Mutations in an antibody Fv against a Geomonas chitobiase/beta-hexosaminidase C-terminal domain-containing protein

The starting design is an antibody Fv modelled against a chitobiase/beta-hexosaminidase C-terminal domain-containing protein from Geomonas. The target sequence may represent a single domain of that protein.

Target: MRNLLTIAMVLITLSGCGGGGESTSYNEYWGPRTRAIPPGGTYTSPQNVTLEVYASGAGGPHPIYYTTDGSDPTTASTIFTQKIPITKDTTLKFFGTSIGPNDGIAKEKVNTEKYVILP

Starting design: VH: QVQLQQSGAELVKPGASVKLSCTPSGFTDTSYYIQWVKQRPEQGLEWIGRISIGSGYTKYDPKFQGKATITADTSSNTAYLQLSSLTSEDTAVYYCASASDVSSGYDLFEYWGQGTTVTVSS VL: DIEMTQSPSSLGVSVGEKVTMSCKSSQNLLFLLLGLNLLAWYQQKPGQSPKLLIYWASTRASGVPDRFTGTGSGTDFTLTISSVKAEDLAVYYCQQLLIYPYTFGAGTKLELK

Predicted structure:
């Protein structure tokens, strides 16, 4: 755990408003887009999953919130800071956040990835 | 140790194109951002843009759209900066920069390559 | 774009002096979700690449000596060197990392008197 993001995620549990109203070009300002690496699927061994913000209209930090119990994540859910071990059949749900226009918060729709780990 | 190895100096004529490379080593992840920064001899630093190595998604400063094209090769984990229609204003040192861990999606300029000098001369 | 204004443009010092330099942004750099001011400081010695000194306005990067201190919030930021050494003679740049394009200040050059 030698990344620069060992910051305590105790700073903000946002009851904040969802982001929206980006005014930039089509695909760079509509909020963050995240993905899981590797994606959902059937695997013959446990996987260590990374969540990545691959596109966003805004710079700055992009906290990613996730769950592994099938529930929809919120900004009170676990923040991604290190690879997620997937050792059994798991439904991973996650969404990224960013700064939005007018100092608001932009959120993407929740992503779902389903993992099947064969014995 | 994390390193960003950049390609060698370029001496080129006006109107030509050049393609610079940046190869990270010592990173534990296969997905990260590479930033490109221009520095002219007498003045400061300008951010050109960035690429996500994993997805190929790019973001540019509008001032460099049309001049710069940022690409990546995921099999070699190498990012490229292509500069087209070179003029004397493109004479500069070009740096790549990155962080070794991008798990939170934070753009940080933690590690810098050694820089590539591009000289455009008539 | 967020404009970054550094002052002074150059500063003459003697070894052992305390020095401060200013960086002001045209917009508030506080990222509320994390409570972080998204401001970095870099040192660039002649013929070398920039080196990250400070990130998040006040956090020293690994290996950076304690004599370097970043302070400030919002739009006003300061880099302080408590006791200048000869090896600190460089140009110092600030950079905002809140929104694209990530803009740099013009730099403050630290020179010997």
């Amino acid at each position: 755990m030698r990344n620069l993001l060992t910051i305590a995620m105790v700073l903000i549990t946002l009851s904040g408003c969802g982001g929206g109203g980006e005014s930039t070009s089509y695909n760079e300002y509509w909020g963050p887009r995240t993905r899981a690496i590797p994606p959902g699927g059937t695997y013959t061994s446990p996987q260590n999953v990374t969540l990545e913000v691959y596109a966003s209209g805004a710079g700055g930090p992009h906290p990613i919130y996730y769950t592994t119990d099938g529930s929809d994540p919120t900004t009170a859910s676990t923040i991604f800071t290190q690879k997620i071990p997937i050792t059994k059949d798991t439904t991973l749900k996650f969404f990224g956040t960013s700064i939005g226009p007018n100092d608001g918060i932009a959120k993407e729709k929740v992503n779902t990835e389903k993992y099947v780990i064969l014995p | 140790q994390v390193q960003l190895q950049q390609s060698g100096a370029e001496l080129v004529k006006p109107g030509a194109s050049v393609k610079l490379s940046c190869t990270p080593s010592g990173f534990t992840d296969t997905s990260y951002y590479i930033q490109w920064v221009k520095q002219r001899p007498e003045q400061g630093l300008e951010w050109i843009g960035r690429i996500s190595i994993g997805s190929g998604y790019t973001k540019y400063d509008p001032k460099f759209q049309g001049k710069a094209t940022i690409t990546a090769d995921t099999s070699s984990n190498t990012a490229y900066l292509q500069l087209s229609s070179l003029t004397s204003e493109d004479t500069a040192v070009y740096y790549c920069a990155s962080a070794s861990d991008v798990s939170s999606g934070y753009d940080l300029f933690e590690y810098w390559g050694q820089g590539t000098t591009v000289t455009v001369s008539s | 774009d967020i404009e970054m204004t550094q002052s002074p443009s150059s500063l003459g010092v003697s070894v052992g002096e305390k020095v401060t330099m200013s960086c002001k942004s045209s917009q508030n750099l506080l990222f509320l979700l994390l409570g972080l001011n998204l401001l970095a400081w870099y040192q660039q010695k002649p013929g070398q690449s920039p080196k990250l000194l400070i990130y998040w306005a006040s956090t020293r990067a690994s290996g950076v000596p304690d004599r370097f201190t970043g302070t400030g919030s919002g739009t006003d930021f300061t880099l302080t060197i408590s006791s200048v050494k000869a090896e600190d003679l460089a140009v110092y740049y600030c950079q905002q990392l809140l929104i694209y394009p990530y803009t740099f200040g013009a730099g403050t050059k630290l020179e010997l008197k």

All structures and outcomes here are computed, so every change in binding is predicted, not measured. Binder residues carry H: or L: for the heavy or light chain, and target residues have no prefix. Numbering is sequential along each chain and follows no antibody scheme.

The Fv sits over a glycine- and proline-rich target loop, Ser56 to Pro63. From CDR-L3, L:Leu97 and L:Leu98 form backbone hydrogen bonds with Gly60, L:Tyr100 lies against Ala58 and Gly59, and L:Tyr102 touches Gly59 and bonds to the Gly60 backbone. In CDR-L1, L:Phe31, L:Leu33, L:Leu34 and L:Leu38 together cover Pro61, Pro63, Ile99 and Ile105. CDR-H1 and CDR-H2 follow the strand from Glu52 to Ala55, while CDR-H3 meets Pro61, His62 and Phe80.

1. H:Thr28→Asp, in CDR-H1, ranks about level with the starting design and is not kept. Neither threonine nor aspartate makes a lasting contact with the target, so the added negative charge probably has nothing there to attract or repel.

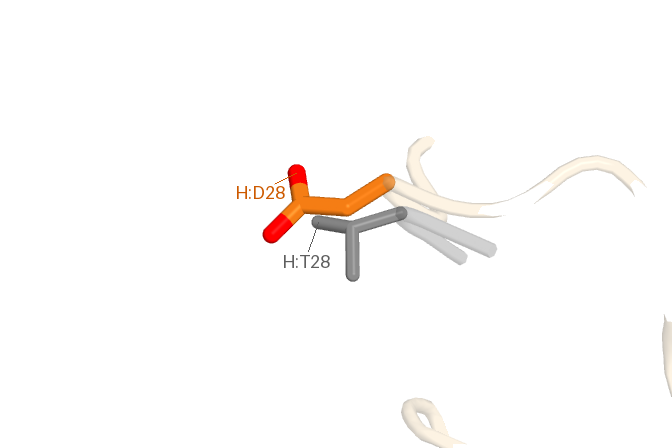
H:Thr28→Asp, with no target residue near enough to draw; in the close-ups the old side chain is gray, the new one orange and target residues blue. Dashes in these pictures mark polar contacts in a single prediction; the text goes by what most predictions agree on, which may be fewer bonds.

2. H:Ser104→Gln, in CDR-H3, leaves predicted binding essentially unchanged, and the starting design stays. The serine only grazes His62, whereas the longer glutamine rests against Thr81 in a shifted pose. Reaching a neighboring patch of the target is not enough here to improve the ranking.

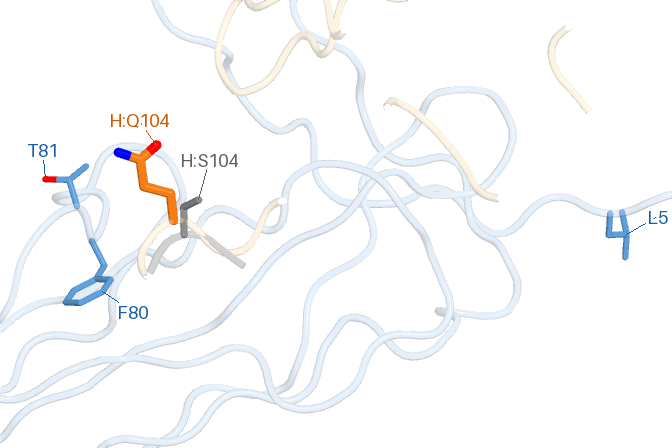
H:Ser104→Gln, shown with target Leu5, Phe80 and Thr81.

3. The calculation neither favors nor disfavors H:Arg50→Lys, in CDR-H2, and it is set aside. Arginine brushes Ser56, while lysine keeps the positive charge but has no stable contact, and the pose moves. The arginine appears to contribute little in this setting.

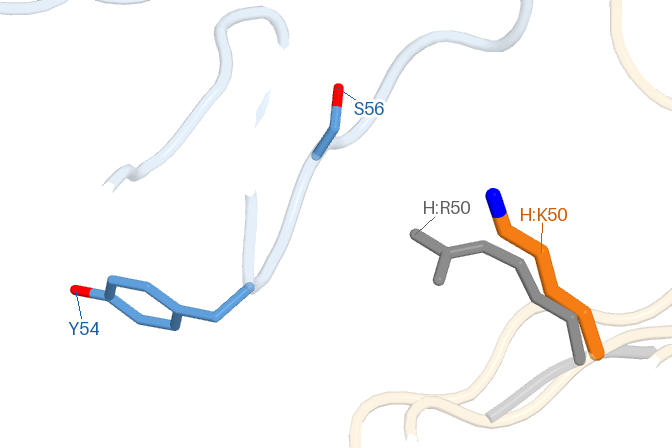
H:Arg50→Lys, shown with target Tyr54 and Ser56.

4. H:Ser52→Gln, H:Ser55→Arg and H:Tyr57→Leu, all in CDR-H2, are together predicted to bind far worse and are dropped. In the starting design, H:Ser52 lightly touches Glu52 and Tyr54, H:Ser55 rests on Tyr54, and H:Tyr57 lies against Ala55. The variant cannot be placed reliably, so its contacts are unknown. Longer side chains replacing both serines may crowd the strand, but no single mutation can be blamed.

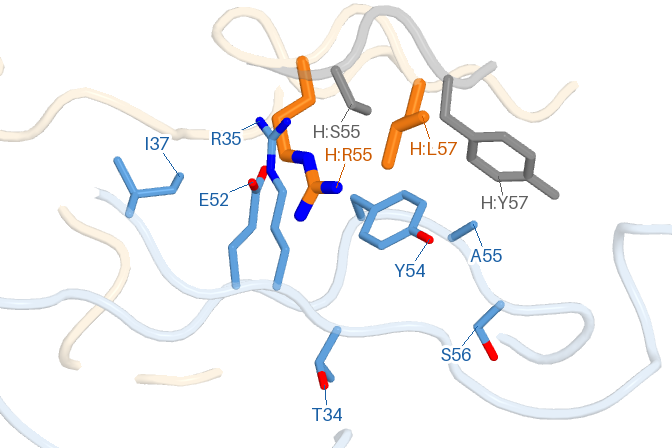
H:Tyr57→Leu and H:Ser55→Arg, laid onto the earlier design's pose, with target residues including Arg35, Glu52, Tyr54, Ala55 and Ser56.

5. H:Ser31→Ile in CDR-H1, with L:Leu97→Pro and L:Tyr100→Glu in CDR-L3, is strongly disfavored by the calculation and is not kept. The original residues all meet the target: H:Ser31 at Glu52, L:Leu97 through its backbone at Gly60, and L:Tyr100 at Ala58 and Gly59. No dependable pose emerges for the variant. Proline could distort the backbone pairing, glutamate replaces a flat ring with a charge, and isoleucine puts a nonpolar group beside an acid. Any of these could contribute.

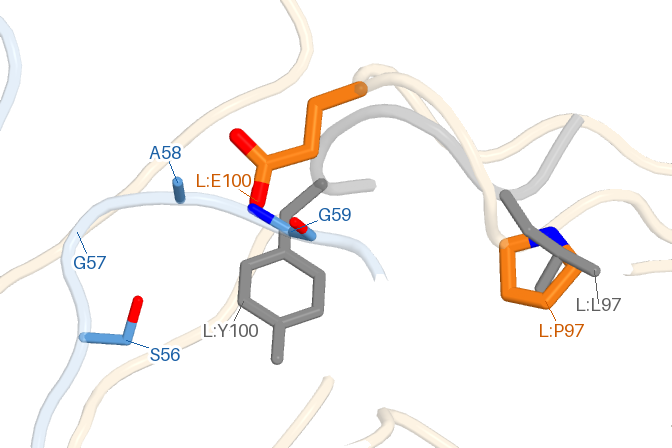
L:Tyr100→Glu and L:Leu97→Pro, shown with target Ser56, Gly57, Ala58 and Gly59.

6. L:Gly35→Trp, in CDR-L1, ranks much the same as the starting design, which remains in place. Neither residue holds a contact with the target, although the pose shifts and L:Tyr100 now also reaches Gly57. The position seems to have room for a large ring without offering it a useful surface.

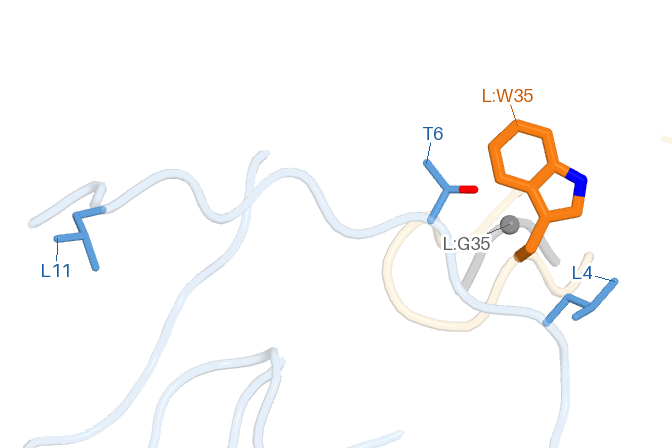
L:Gly35→Trp, shown with target Leu4, Thr6 and Leu11.

7. With H:Tyr33→Arg, in CDR-H1, the Fv is about as likely to bind, by the model, and the mutation is not retained. The tyrosine's hydrogen bond to the Val53 backbone disappears, and arginine finds no consistent partner. The pose adjusts, bringing L:Leu33 against Tyr65. Either the lost bond is worth little or the rearrangement makes up for it.

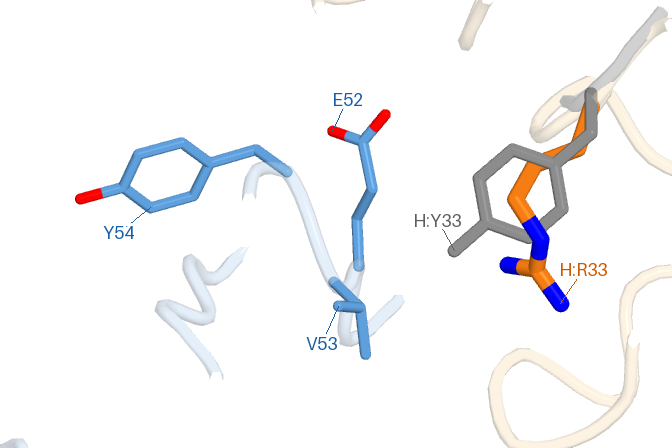
H:Tyr33→Arg, shown with target Glu52, Val53 and Tyr54.

8. L:Tyr100→Thr, in CDR-L3, is predicted to bind worse and is discarded. Tyrosine covers Ala58 and Gly59, and with threonine the complex has no trustworthy pose. Glycine-rich loops expose their backbone, which a flat ring can lie against. A short, branched side chain probably cannot cover the same surface, even though it keeps a hydroxyl.

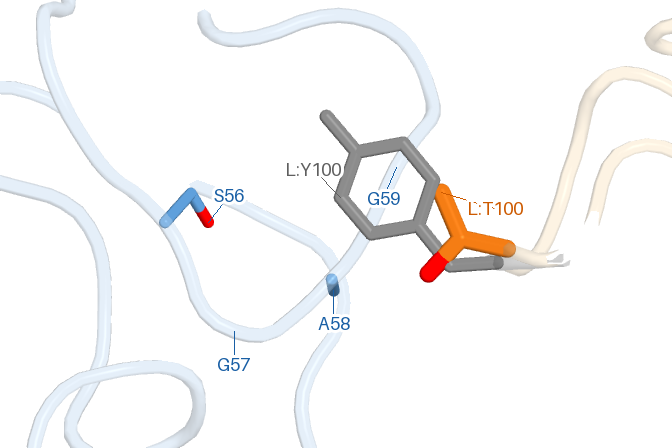
L:Tyr100→Thr, laid onto the earlier design's pose, with target Ser56, Gly57, Ala58 and Gly59.

9. H:Gly54→Trp and H:Tyr57→Leu in CDR-H2, with H:Glu110→Trp in CDR-H3, rank far lower and are left behind. Beforehand, H:Gly54 just reaches Arg35, H:Tyr57 rests on Ala55, and H:Glu110 makes no regular contact. The variant's placement is too uncertain to read. Tryptophan may fit poorly where glycine allows a tight turn. Leucine at H:57 is shared with variant 4, which makes it suspect, but it is not tested alone.

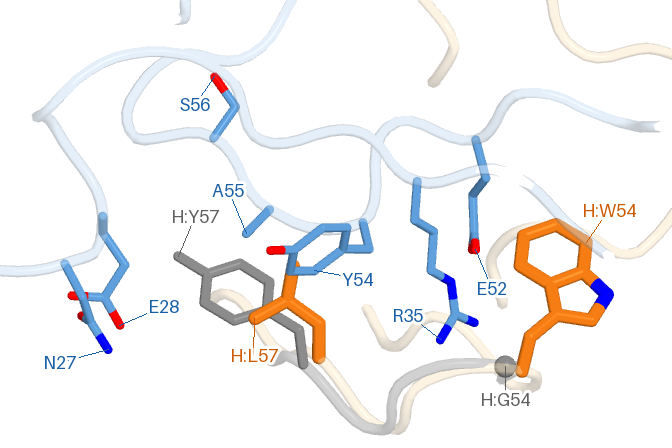
H:Tyr57→Leu and H:Gly54→Trp, laid onto the earlier design's pose, with target residues including Arg35, Glu52, Tyr54, Ala55 and Ser56.

10. H:Tyr57→Glu, in CDR-H2, is predicted to bind far better and becomes the best design so far. Tyrosine simply rests on Ala55. Glutamate keeps that contact, extends to Ser56, and hydrogen-bonds with both its backbone and its side chain. A carboxylate is well suited to accepting bonds from a backbone amide and a hydroxyl, which probably explains much of the gain. The pose also shifts: H:Arg50 now bonds to Ser56, L:Phe31 reaches Ser98, and H:Ser103 moves from Phe80 to Thr81. The improvement comes despite the loss of hydrogen bonds from H:Tyr33 to Val53 and from H:Gly105 to His62.

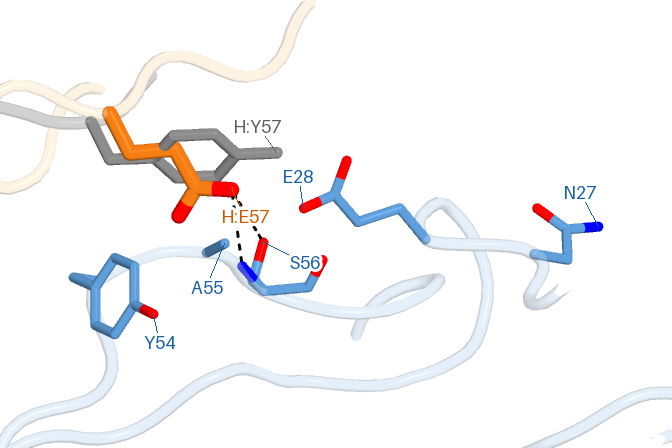
H:Tyr57→Glu, shown with target Asn27, Glu28, Tyr54, Ala55 and Ser56.

11. On the H:Glu57 design, L:Leu34→Phe and L:Gly35→Ala in CDR-L1, with L:Ile99→Phe in CDR-L3, make binding much less likely, by the model, and are not kept. L:Leu34 had fitted against Pro61 and Pro63, L:Ile99 had skimmed Ala58 and Gly59, and L:Gly35 had no firm contact. The variant yields no reliable pose. Since L:35 accepted tryptophan in the starting design, crowding by the phenylalanines is the more plausible cause, though this remains an inference.

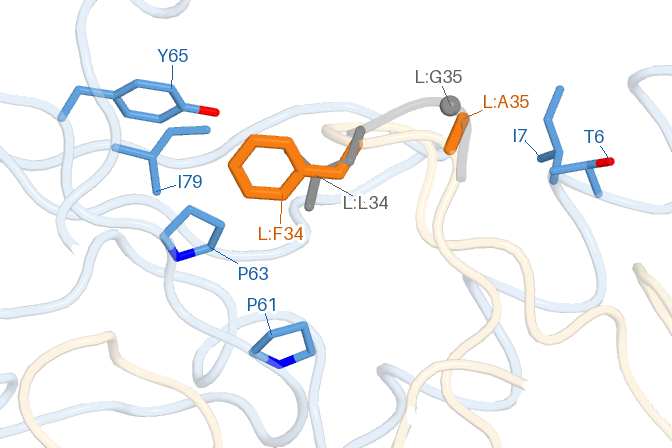
L:Leu34→Phe and L:Gly35→Ala, shown with target residues including Pro61, Pro63, Tyr65 and Ile79.

12. L:Ile99→Pro, in CDR-L3, ranks far below the best design so far and is dropped. Isoleucine touches Ala58 and Gly59 only lightly, yet with proline the Fv can no longer be placed with confidence. The position lies between L:Leu98 and L:Tyr100, whose backbones pair with the target loop. Proline restricts backbone angles and lacks an amide hydrogen, so it may upset the shape that this pairing needs.

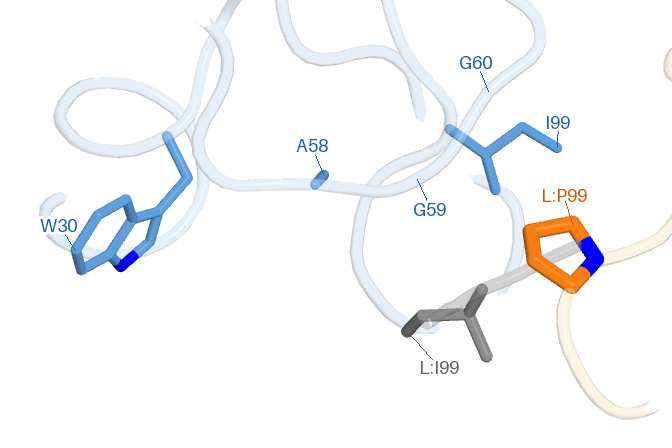
L:Ile99→Pro, shown with target Trp30, Ala58, Gly59, Gly60 and Ile99.

13. H:Ser104→Gln, now made alongside H:Glu57, again ranks about the same and is not carried forward. Serine has no persistent contact in this pose. Glutamine settles against Thr81, but the neighboring H:Ser103 loses its contact with that residue, so CDR-H3 seems merely to trade one for the other.

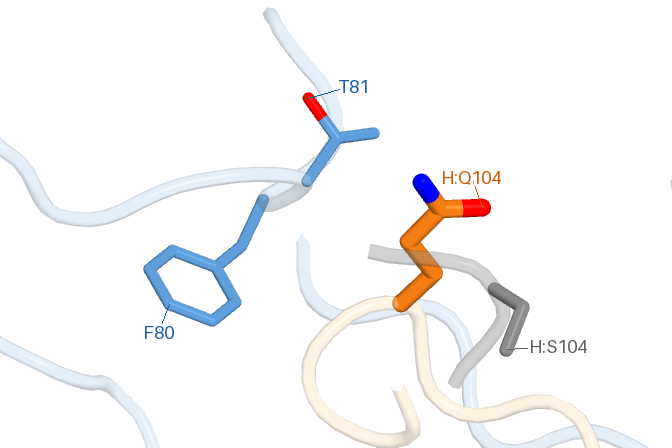
H:Ser104→Gln, with the old binder laid onto the new pose, beside target Phe80 and Thr81.

14. The calculation disfavors the combination of H:Tyr33→Phe, H:Glu57→Phe and H:Ser103→Tyr, spread across the heavy-chain CDRs, and the H:Glu57 design stays. Phenylalanine at H:57 still lies on Ala55 and Ser56 but cannot make glutamate's hydrogen bonds, and H:Arg50 loses its bond to Ser56 too. H:Phe33 keeps a faint contact with Val53 but not His62. As the pose shifts, H:Tyr103 spreads beyond Thr81 to Thr50, Phe80 and Lys83, and H:Ser55 bonds to the Tyr54 backbone. The mutations are not separated, but together with variant 10 the result suggests that the bonds to Ser56 matter more than the extra packing.

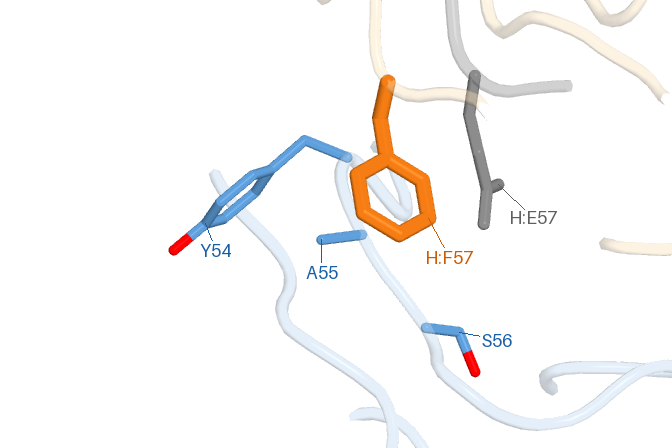
H:Glu57→Phe, shown with target Tyr54, Ala55 and Ser56.

15. L:Leu33→Pro, in CDR-L1, is predicted to bind far worse and is not kept. In the best design so far, leucine packs against Thr75, Thr97 and Ile105, whereas proline only brushes Ile12 and Tyr65. The pose moves, separating L:Phe31 from Ser98 and H:Ser103 from Thr81, although H:Ser55 gains a bond to the Tyr54 backbone. Proline probably lacks the reach to cover this patch and may also reshape CDR-L1.

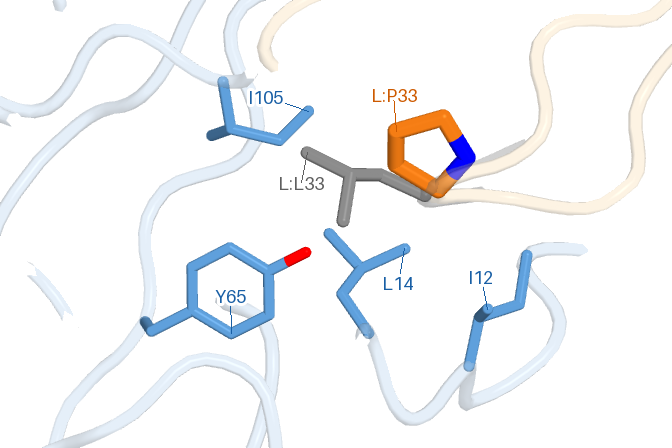
L:Leu33→Pro, with the old binder laid onto the new pose, beside target Ile12, Leu14, Tyr65 and Ile105.

16. H:Ser104→Gln in CDR-H3, L:Trp56→Asp in CDR-L2 and L:Tyr100→Phe in CDR-L3 together rank higher, and all are carried forward. L:Phe100 keeps tyrosine's backbone bond to Ala58 and its packing on Ala58 and Gly59, and extends to Ser56 and Gly60. H:Gln104 grazes Pro63, Phe80 and Thr81, where serine had no steady partner, while L:56 stays out of contact before and after. Elsewhere, H:Glu57 reaches Tyr54 and L:Phe31 reaches Ile105. Removing the hydroxyl may let the ring at L:100 sit closer to the loop, and H:Gln104 alone made no clear difference, but the gain can be credited only to the set.

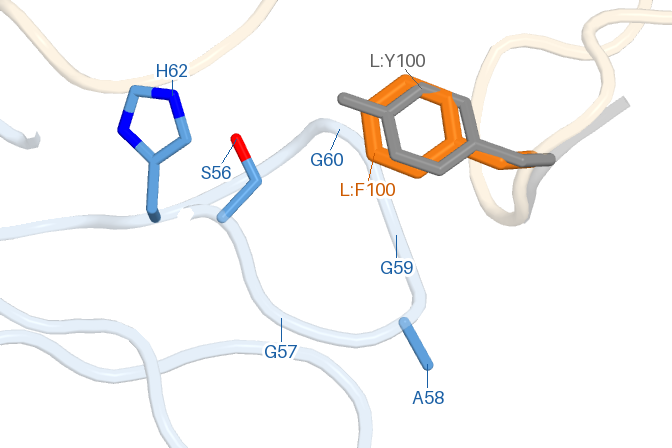
L:Tyr100→Phe, shown with target Ser56, Gly57, Ala58, Gly59, Gly60 and His62.

Variant 16 is the best design overall, carrying H:Tyr57→Glu, H:Ser104→Gln, L:Trp56→Asp and L:Tyr100→Phe. It is predicted to bind far better than the starting design, though its modelled interface is only moderately confident.

Final design: VH: QVQLQQSGAELVKPGASVKLSCTPSGFTDTSYYIQWVKQRPEQGLEWIGRISIGSGETKYDPKFQGKATITADTSSNTAYLQLSSLTSEDTAVYYCASASDVSQGYDLFEYWGQGTTVTVSS VL: DIEMTQSPSSLGVSVGEKVTMSCKSSQNLLFLLLGLNLLAWYQQKPGQSPKLLIYDASTRASGVPDRFTGTGSGTDFTLTISSVKAEDLAVYYCQQLLIFPYTFGAGTKLELK

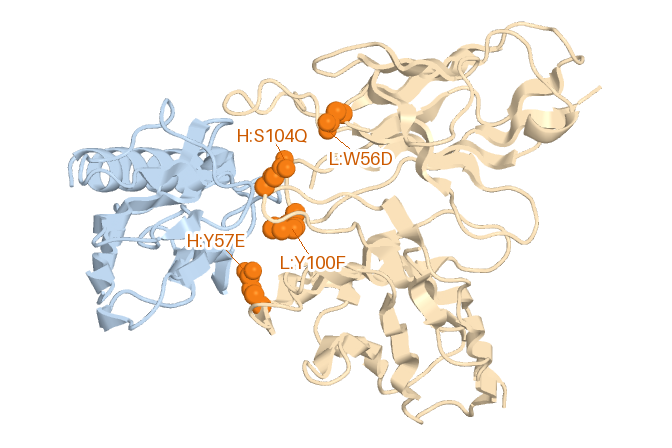
The whole final complex, with the target pale blue, the binder pale orange and the side chains that differ from the start as orange spheres.

The predictions favor a binder that holds the Ser56–Pro63 loop with hydrogen bonds and close nonpolar packing. At Ser56, they favor glutamate at H:57, accepting bonds from both backbone and side chain, with H:Arg50 bonding alongside. Along Ala58 to Gly60, they favor an aromatic ring at L:100 and a CDR-L3 backbone able to pair with the target at L:98 and L:100. Pro61 and Pro63, with Thr97, Ile99 and Ile105 nearby, suit the hydrophobic side chains of CDR-L1, namely L:Phe31, L:Leu33, L:Leu34 and L:Leu38. H:Tyr106 also covers Pro61, and H:Tyr33 and the H:Gly105 backbone bond to His62.

The calculation disfavors proline at L:33 or L:99 and threonine in place of the ring at L:100. Added bulk at H:52, H:54, H:55, L:34 or L:99, and nonpolar replacements at H:57, also call for caution, though they are disfavored only within combinations. The single mutations tried at H:28, L:35 and H:104 make little predicted difference, so the modelled interface appears to depend mainly on how the binder fits the loop and the hydrophobic patch beside it.